The binder covered a mostly helical surface on a HEAT repeat protein from Streptomyces, where nonpolar side chains lay among charged ones, with loops at the edge. Every structure and binding outcome described here came from computation, not from experiment.

Target sequence: MPHDPSKTWLDALALLERDEAHLRLGAIAVMKRLTADNKDLVAPSAEVLQRALHQWEKDEPDLHQDVQTAAKELVATLTGQDPQQPGGPGRSS

The starting binder, a nanobody: QVQLVESGGGLVQAGGSLRLSCAASGSTFINYVMGWYRQAPGKERELVAAIGSRLLFPYYADSVKGRFTISRDNAKNTVYLQMNSLKPEDTAVYYCAAIDKRTLGDYWGQGTQVTVSS

Co-folded model of the target and the binder:
Amino acid sequence: MPHDPSKTWLDALALLERDEAHLRLGAIAVMKRLTADNKDLVAPSAEVLQRALHQWEKDEPDLHQDVQTAAKELVATLTGQDPQQPGGPGRSS
Amino acid sequence: QVQLVESGGGLVQAGGSLRLSCAASGSTFINYVMGWYRQAPGKERELVAAIGSRLLFPYYADSVKGRFTISRDNAKNTVYLQMNSLKPEDTAVYYCAAIDKRTLGDYWGQGTQVTVSS
Repeated sequence: MPHDPSKTWLDALALLERDEAHLRLGAIAVMKRLTADNKDLVAPSAEVLQRALHQWEKDEPDLHQDVQTAAKELVATLTGQDPQQPGGPGRSS
Repeated sequence: QVQLVESGGGLVQAGGSLRLSCAASGSTFINYVMGWYRQAPGKERELVAAIGSRLLFPYYADSVKGRFTISRDNAKNTVYLQMNSLKPEDTAVYYCAAIDKRTLGDYWGQGTQVTVSS
């Protein structure tokens, strides 16, 4: 990013709040790239995606399954958690 | 487009509290993700806290987590930063920022000075 990855992260947050699946997928892709290069964004990105997943599963349980899948996969990467085998620190995108 | 005006800055002793406000006008407030940045002399501007309008994504920088709370009141078109347990290291100009969810355009206030004396 030119000078402040936090601005790009806020743009991704703005897109994540949109209804359109392709915009949410774009936001997740941006967060994946940012967290690969900016370790201080790993925890905030995981937290935001987990909150978004909770809200979507509650309010939109049958919609945008590709978005929910992409968000879950990125959360797993950012937290180093395999659902069947926990662990795996130091993983990056 | 949105106009942002910050208020609530000032001089406070270490351990004290301040509440910053940022009033938005000229556009529909729920279209914006809101954030607070700060910039101390000789340092880069840093994102301190951010909050969405719909999914309520409170973000906090590690240096302020547990001490600062961001909130928004959509009825008053205002975002707040409650700053508790202030330290001299929190001394900076604090800027309100808004990111338009539709266009990704960003808007900034003029900033408000916070000075924490020991």

Residues were numbered sequentially along each chain, not by an antibody convention. Each candidate was made by mutating the parent, the best design up to that point.

The first candidate carried R54->K in CDR2 with R102->Y and D106->W in CDR3. It scored above the starting design and became the parent. The binder's D106 had touched only the target's K7, whereas tryptophan also reached L10 and donated a hydrogen bond to D11. Y102 lay against the target's R18, which arginine had only grazed. K54 kept a salt bridge to the target's D19, lost the one to E60, and no longer sat near the like-charged R24. The added aromatic surface may have helped, though no mutation was tested alone.

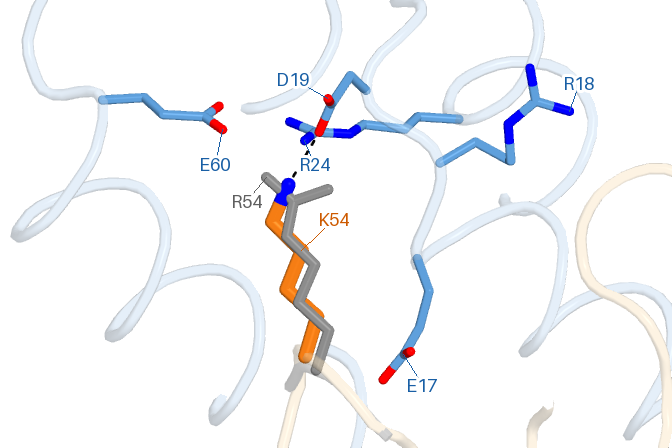
R54->K near the target's E17, D19, R24 and E60, with the old side chain gray, the new one orange and target residues blue. Throughout, dashed lines are the polar contacts of just the one model drawn; the description keeps to bonds found in a majority of the models.

With V33->W in CDR1, Y102->S and L104->R, predicted binding was far weaker. W33 spread from the target's A14 onto L13 and E17, but S102 hardly reached R18, and R104 kept L15 while losing D11. Lost CDR3 packing, or too much bulk at position 33, could have been responsible.

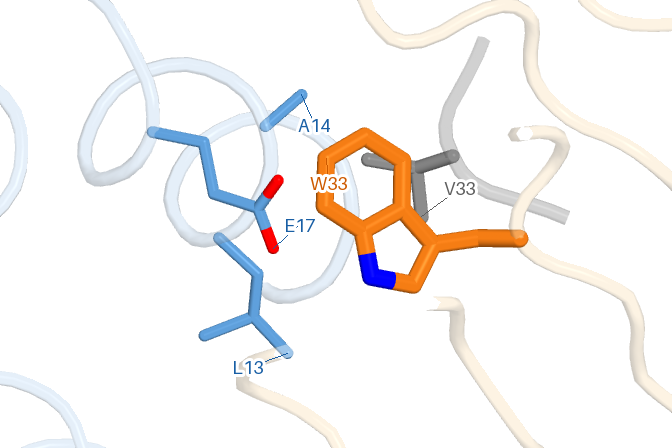
V33->W beside the target's L13, A14 and E17.

Pairing Y59->V with W106->Y gave a candidate that scored far below the parent. Valine still touched the target's W9 but fell short of P44. Y106 preserved the hydrogen bond to the target's D11 and added one to the K7 backbone, yet left L10. The framework's Y37 and L47 also lost the target's S6. Polar contacts apparently could not make up for smaller nonpolar surfaces.

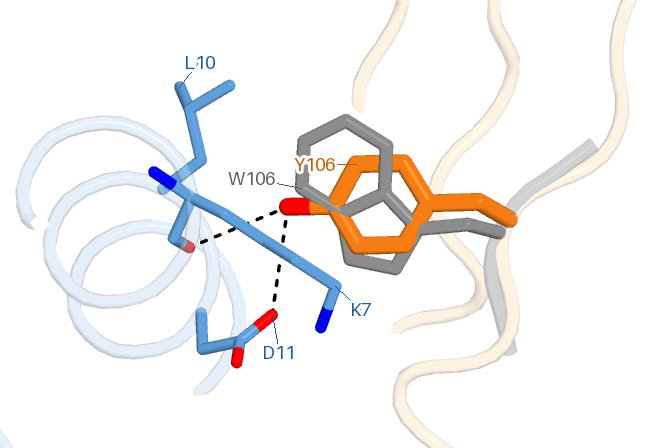
W106->Y with the target's K7, L10 and D11.

Predicted binding was weaker after S53->L, Y59->V and L104->V. L53 traded a side-chain hydrogen bond to the target's E17 for packing. The two valines were shorter than the residues they replaced, and lost the target's P44 and L15, respectively. The binder's K101 also gave up its salt bridge to E17.

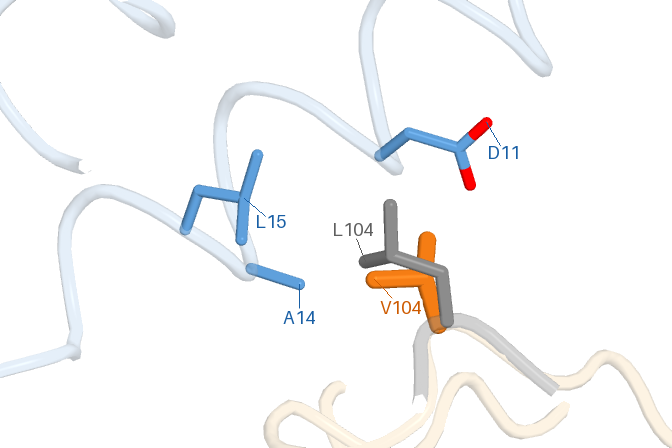
L104->V next to the target's D11, A14 and L15.

The combination of F57->K and I99->R scored far below the parent. F57 had rested on the target's L13, E17 and V48, whereas lysine found no lasting partner. R99 formed a salt bridge with the target's D11 but abandoned L10. One exposed ion pair was probably poor compensation for uncovering these nonpolar residues.

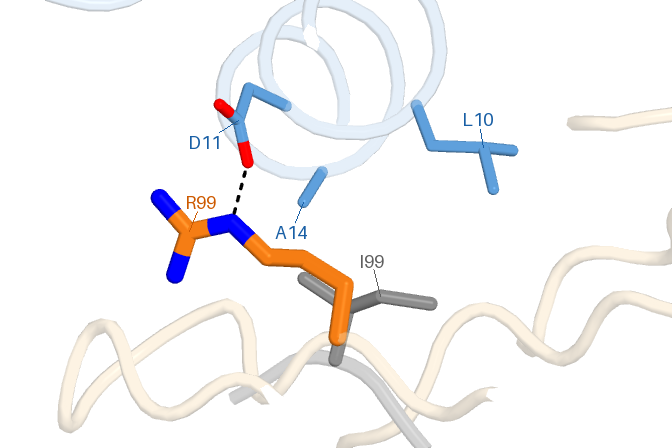
I99->R near the target's L10, D11 and A14.

The mutations V33->I and L56->A made predicted binding stronger, and both were carried forward. Isoleucine, one carbon larger than valine, kept the target's A14 and extended to E17. L56 had made no stable contact, and alanine only brushed E17. The binder's K54 settled against E17 as S53 lost its side-chain hydrogen bond there. These small shifts did not clearly explain the gain.

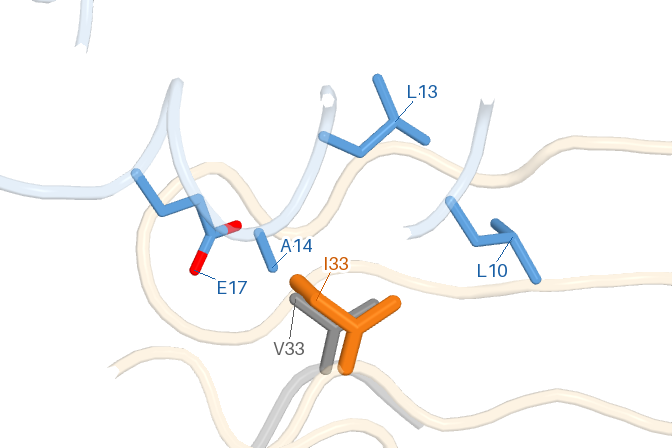
V33->I among the target's L10, L13, A14 and E17.

A candidate bearing A50->V, F57->N and Y102->L scored far below this new parent. V50 added the target's L13 to its contact with L10, and L102 still covered R18. N57 hydrogen-bonded to the target's R51 but lost the ring's contacts with L13 and V48, while the framework came away from S6. Leaving V48 uncovered was a plausible cost, as it had been with lysine.

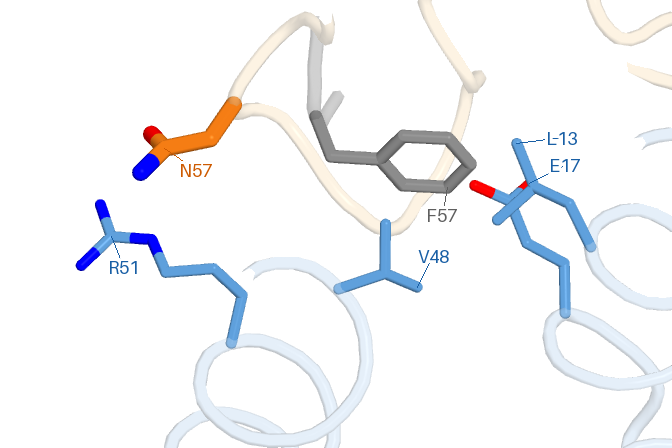
F57->N with the target's L13, E17, V48 and R51.

When G52->L was combined with F57->Y, the candidate scored above the parent and replaced it. Glycine had scarcely met the target's E17, but leucine packed against both E17 and L13. Y57 left L13, retained V48 and R51, and hydrogen-bonded to the target's E47 and the backbone of P44. The backbones of the binder's L55 and A56 also gained hydrogen bonds to R51. Together, the mutations appeared to seat CDR2 more fully.

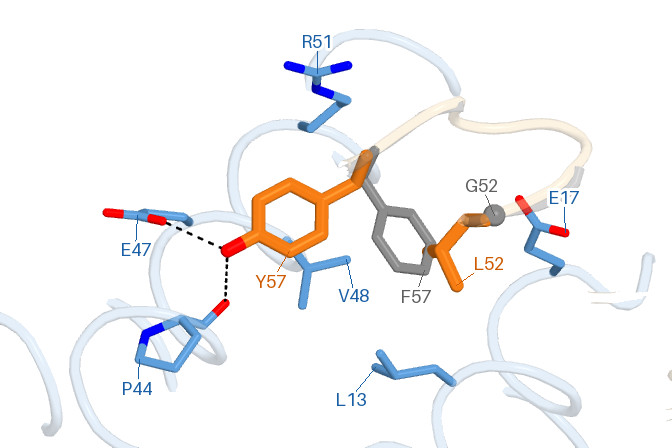
F57->Y and G52->L against the target's L13, E17, P44, E47, V48 and R51.

Introducing I33->Q and K54->N weakened predicted binding. Glutamine maintained packing on the target's L13 and A14 and added a hydrogen bond to the L13 backbone. Neutral N54, however, lost the salt bridge to the target's D19, and the binder's K101 lost its own to E17. This acidic patch seemed to favor positive partners.

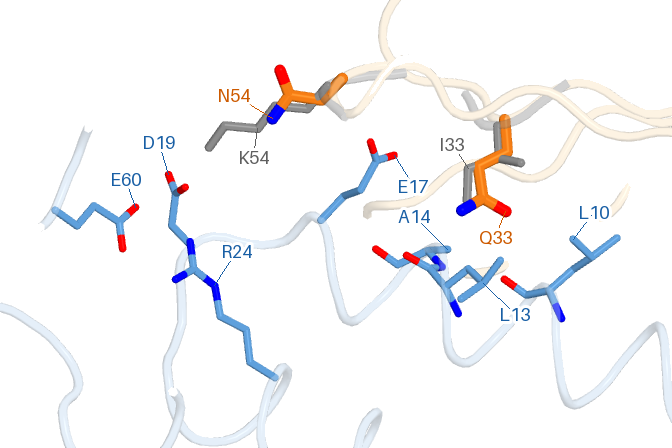
I33->Q and K54->N near the target's L13, A14, E17 and D19.

Predicted binding was far weaker with L52->R and L55->G. Arginine touched the target's E17 without forming a salt bridge and no longer covered L13. L55 had packed against the target's E17, A52 and Q55 while its backbone bonded to E17 and R51, and glycine held none of these contacts. Removing both leucines probably loosened the loop.

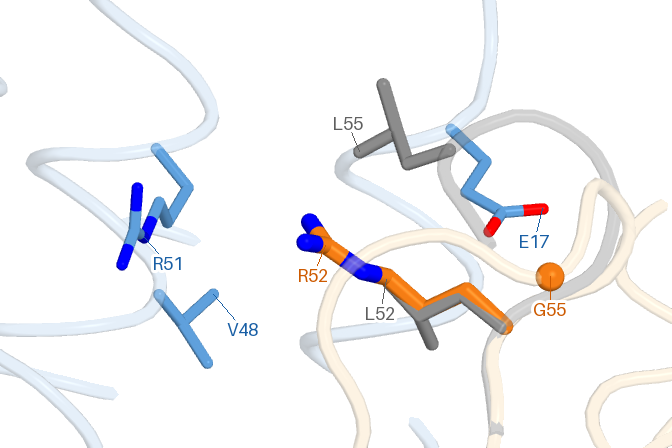
L55->G and L52->R by the target's E17, V48 and R51, with the old binder laid onto the new pose.

The candidate with L52->F, L55->R and Y57->F also scored far below the parent. F52 kept the target's L13 and exchanged E17 for V48. R55 touched only the target's Q55, losing both backbone hydrogen bonds, and F57 kept its packing but had no hydroxyl to offer E47 or P44. The larger side chains at 52 and 55 may have displaced the loop from E17.

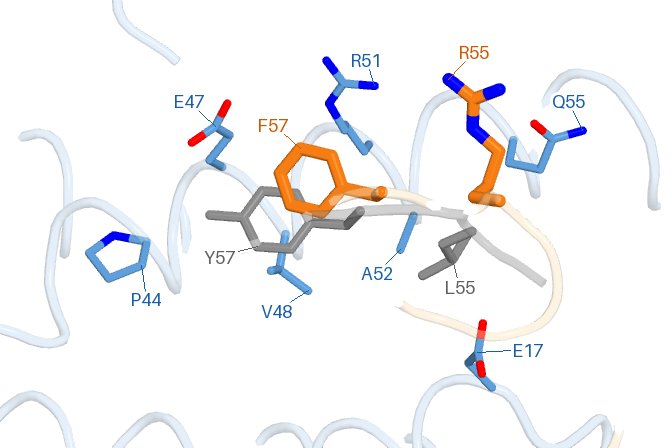
L55->R and Y57->F with the target's E17, P44, E47, V48, R51, A52 and Q55.

I33->P, K101->R and W106->Y together left predicted binding far weaker. Proline lost the target's L13. K101 had formed a salt bridge with the target's E17 and a backbone hydrogen bond to R18, whereas arginine made neither and brought its charge close to R18. Y106 again failed to cover the target's L10, and the framework again lost S6. Any of these changes could have contributed.

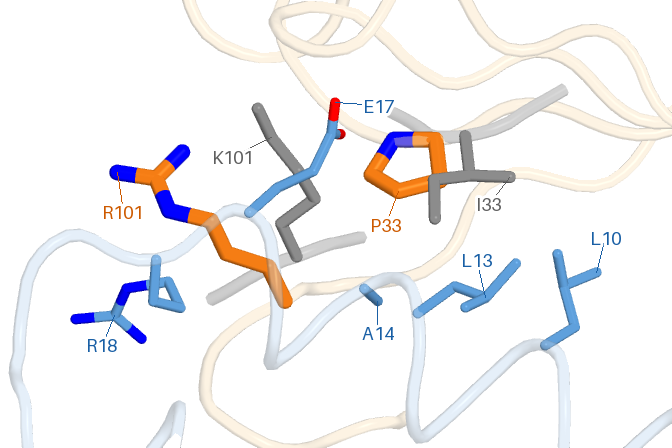
K101->R and I33->P beside the target's L13, A14, E17 and R18.

After A56->L and Y57->F, the candidate scored about level with the parent, which was retained. L56 made the same backbone hydrogen bond to the target's R51 as alanine had. F57 lost both of tyrosine's hydrogen bonds but still lay on the target's E47, V48 and R51. This suggested that packing mattered more than the hydroxyl, and that the earlier loss involving Y57->F owed more to positions 52 and 55.

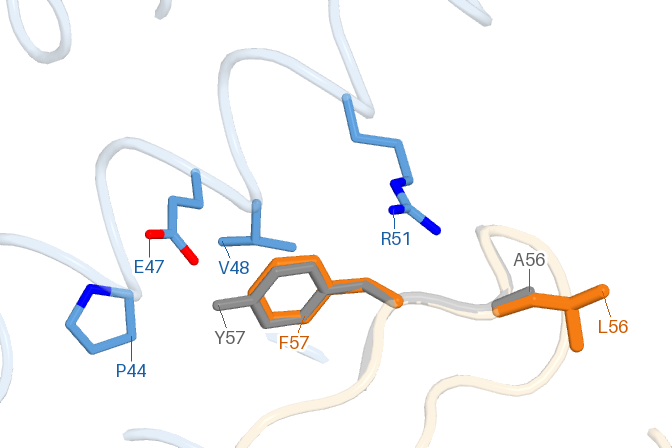
Y57->F and A56->L near the target's P44, E47, V48 and R51.

A candidate containing I33->V and Y59->E scored below the parent. Valine retained the target's A14 but lost L13. Glutamate still touched the target's W9 and P44, and even added V48, but it placed a negative charge near E47. That repulsion may have disturbed the binder's A56 and Y57, both of which lost hydrogen bonds.

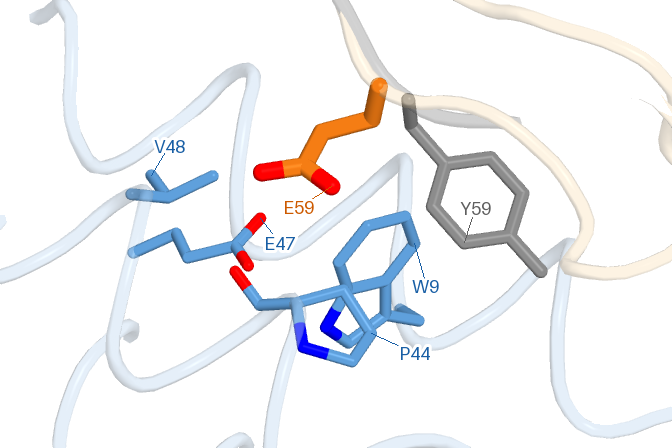
Y59->E among the target's W9, P44, E47 and V48.

Weaker predicted binding followed L55->S and Y102->N. Serine preserved the backbone hydrogen bond to the target's E17, but lost the one to R51 and all of leucine's packing. N102 made only glancing contact with the target's R18. Both small polar residues seemed to cover too little surface.

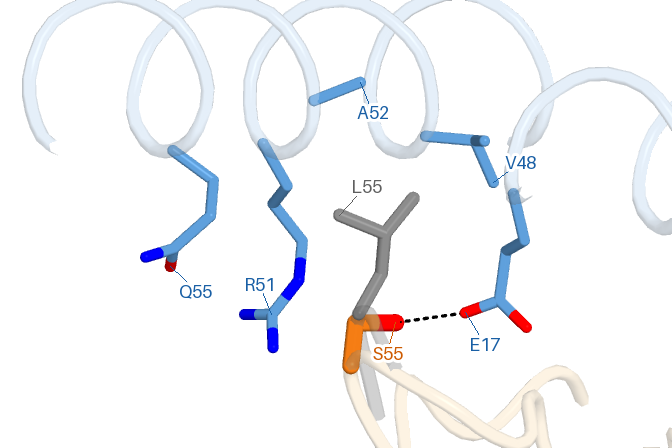
L55->S with the target's E17, R51, A52 and Q55.

With L55->I, A56->Q and Y57->R, predicted binding was essentially unchanged, and the parent stayed. Isoleucine packed against the target's L16, E17, R51 and A52, keeping the backbone bond to E17. At position 56, the backbone hydrogen bond moved from the target's R51 to Q55. R57 covered E47, V48 and R51 as tyrosine had, and formed a salt bridge with E47. A ring was therefore apparently dispensable in this setting, provided that the packing survived.

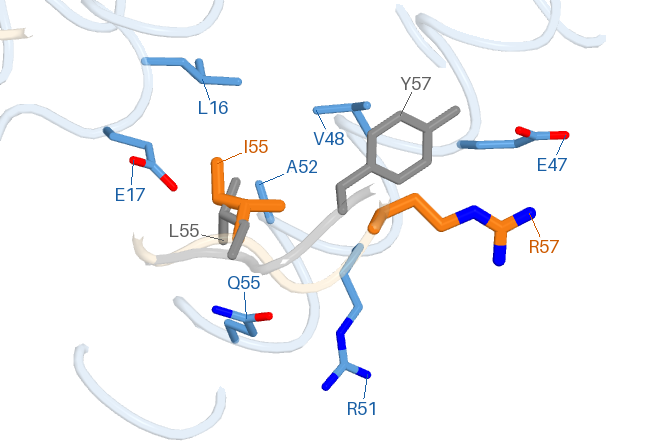
L55->I and Y57->R against the target's L16, E17, E47, V48, R51 and A52.

The pair L55->S and Y59->Q scored below the parent. Glutamine touched the target's W9, P44 and V48 without introducing a charge. Serine again lost leucine's packing and its backbone bond to the target's R51, and the binder's K54 parted from D19. Both candidates containing S55 had fared worse, which pointed to that position without isolating it.

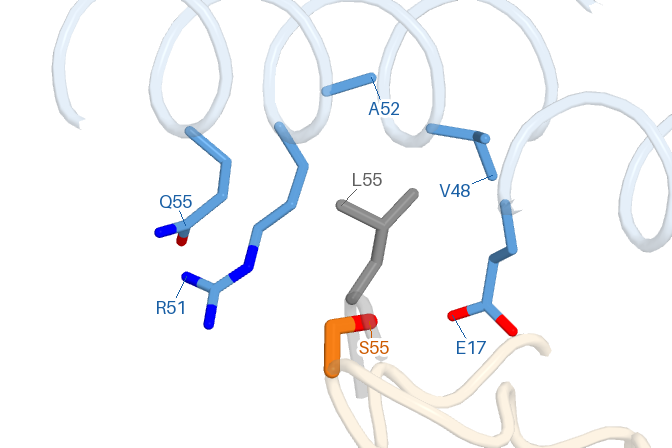
L55->S beside the target's E17, V48, R51, A52 and Q55.

The best design overall was the parent established by G52->L and F57->Y, which also carried V33->I, R54->K, L56->A, R102->Y and D106->W. It scored far above the starting design, and its interface was modelled with confidence.

Final sequence: QVQLVESGGGLVQAGGSLRLSCAASGSTFINYIMGWYRQAPGKERELVAAILSKLAYPYYADSVKGRFTISRDNAKNTVYLQMNSLKPEDTAVYYCAAIDKYTLGWYWGQGTQVTVSS

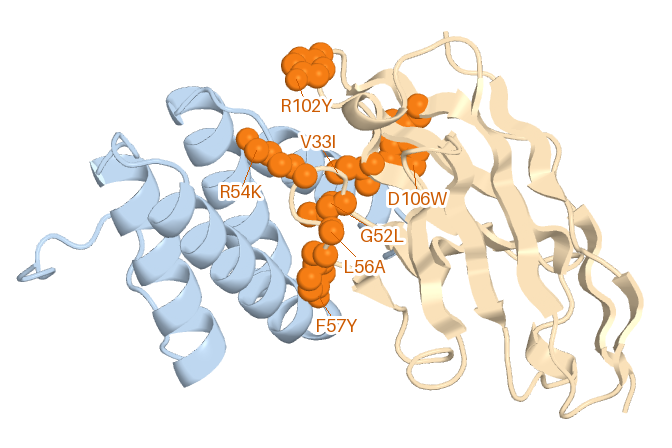
The final complex, with the target pale blue, the binder pale orange and side chains that differ from the start as orange spheres.

Because mutations always came in groups, the preferences at individual positions remained inferences. The predictions favored medium-sized aliphatic side chains at binder positions 33, 52 and 55, covering the target's L13, A14, E17 and A52, with the CDR2 backbone bonded to E17 and R51. Position 57 needed to cover the target's V48 and R51, as tyrosine, phenylalanine and, in one setting, arginine did, while position 56 was tolerant. Lysines at 54 and 101 suited the target's D19 and E17. The favored flanking residues were Y59 on the target's W9 and P44, Y102 on R18, L104 on D11 and L15, and W106 on K7, L10 and D11.

The predictions disfavored shrinking those flanking side chains, putting glycine, serine or arginine at 55, and bringing like charges near the target's E47 or R18. Added hydrogen bonds or salt bridges generally did not rescue a candidate that had given up nonpolar packing.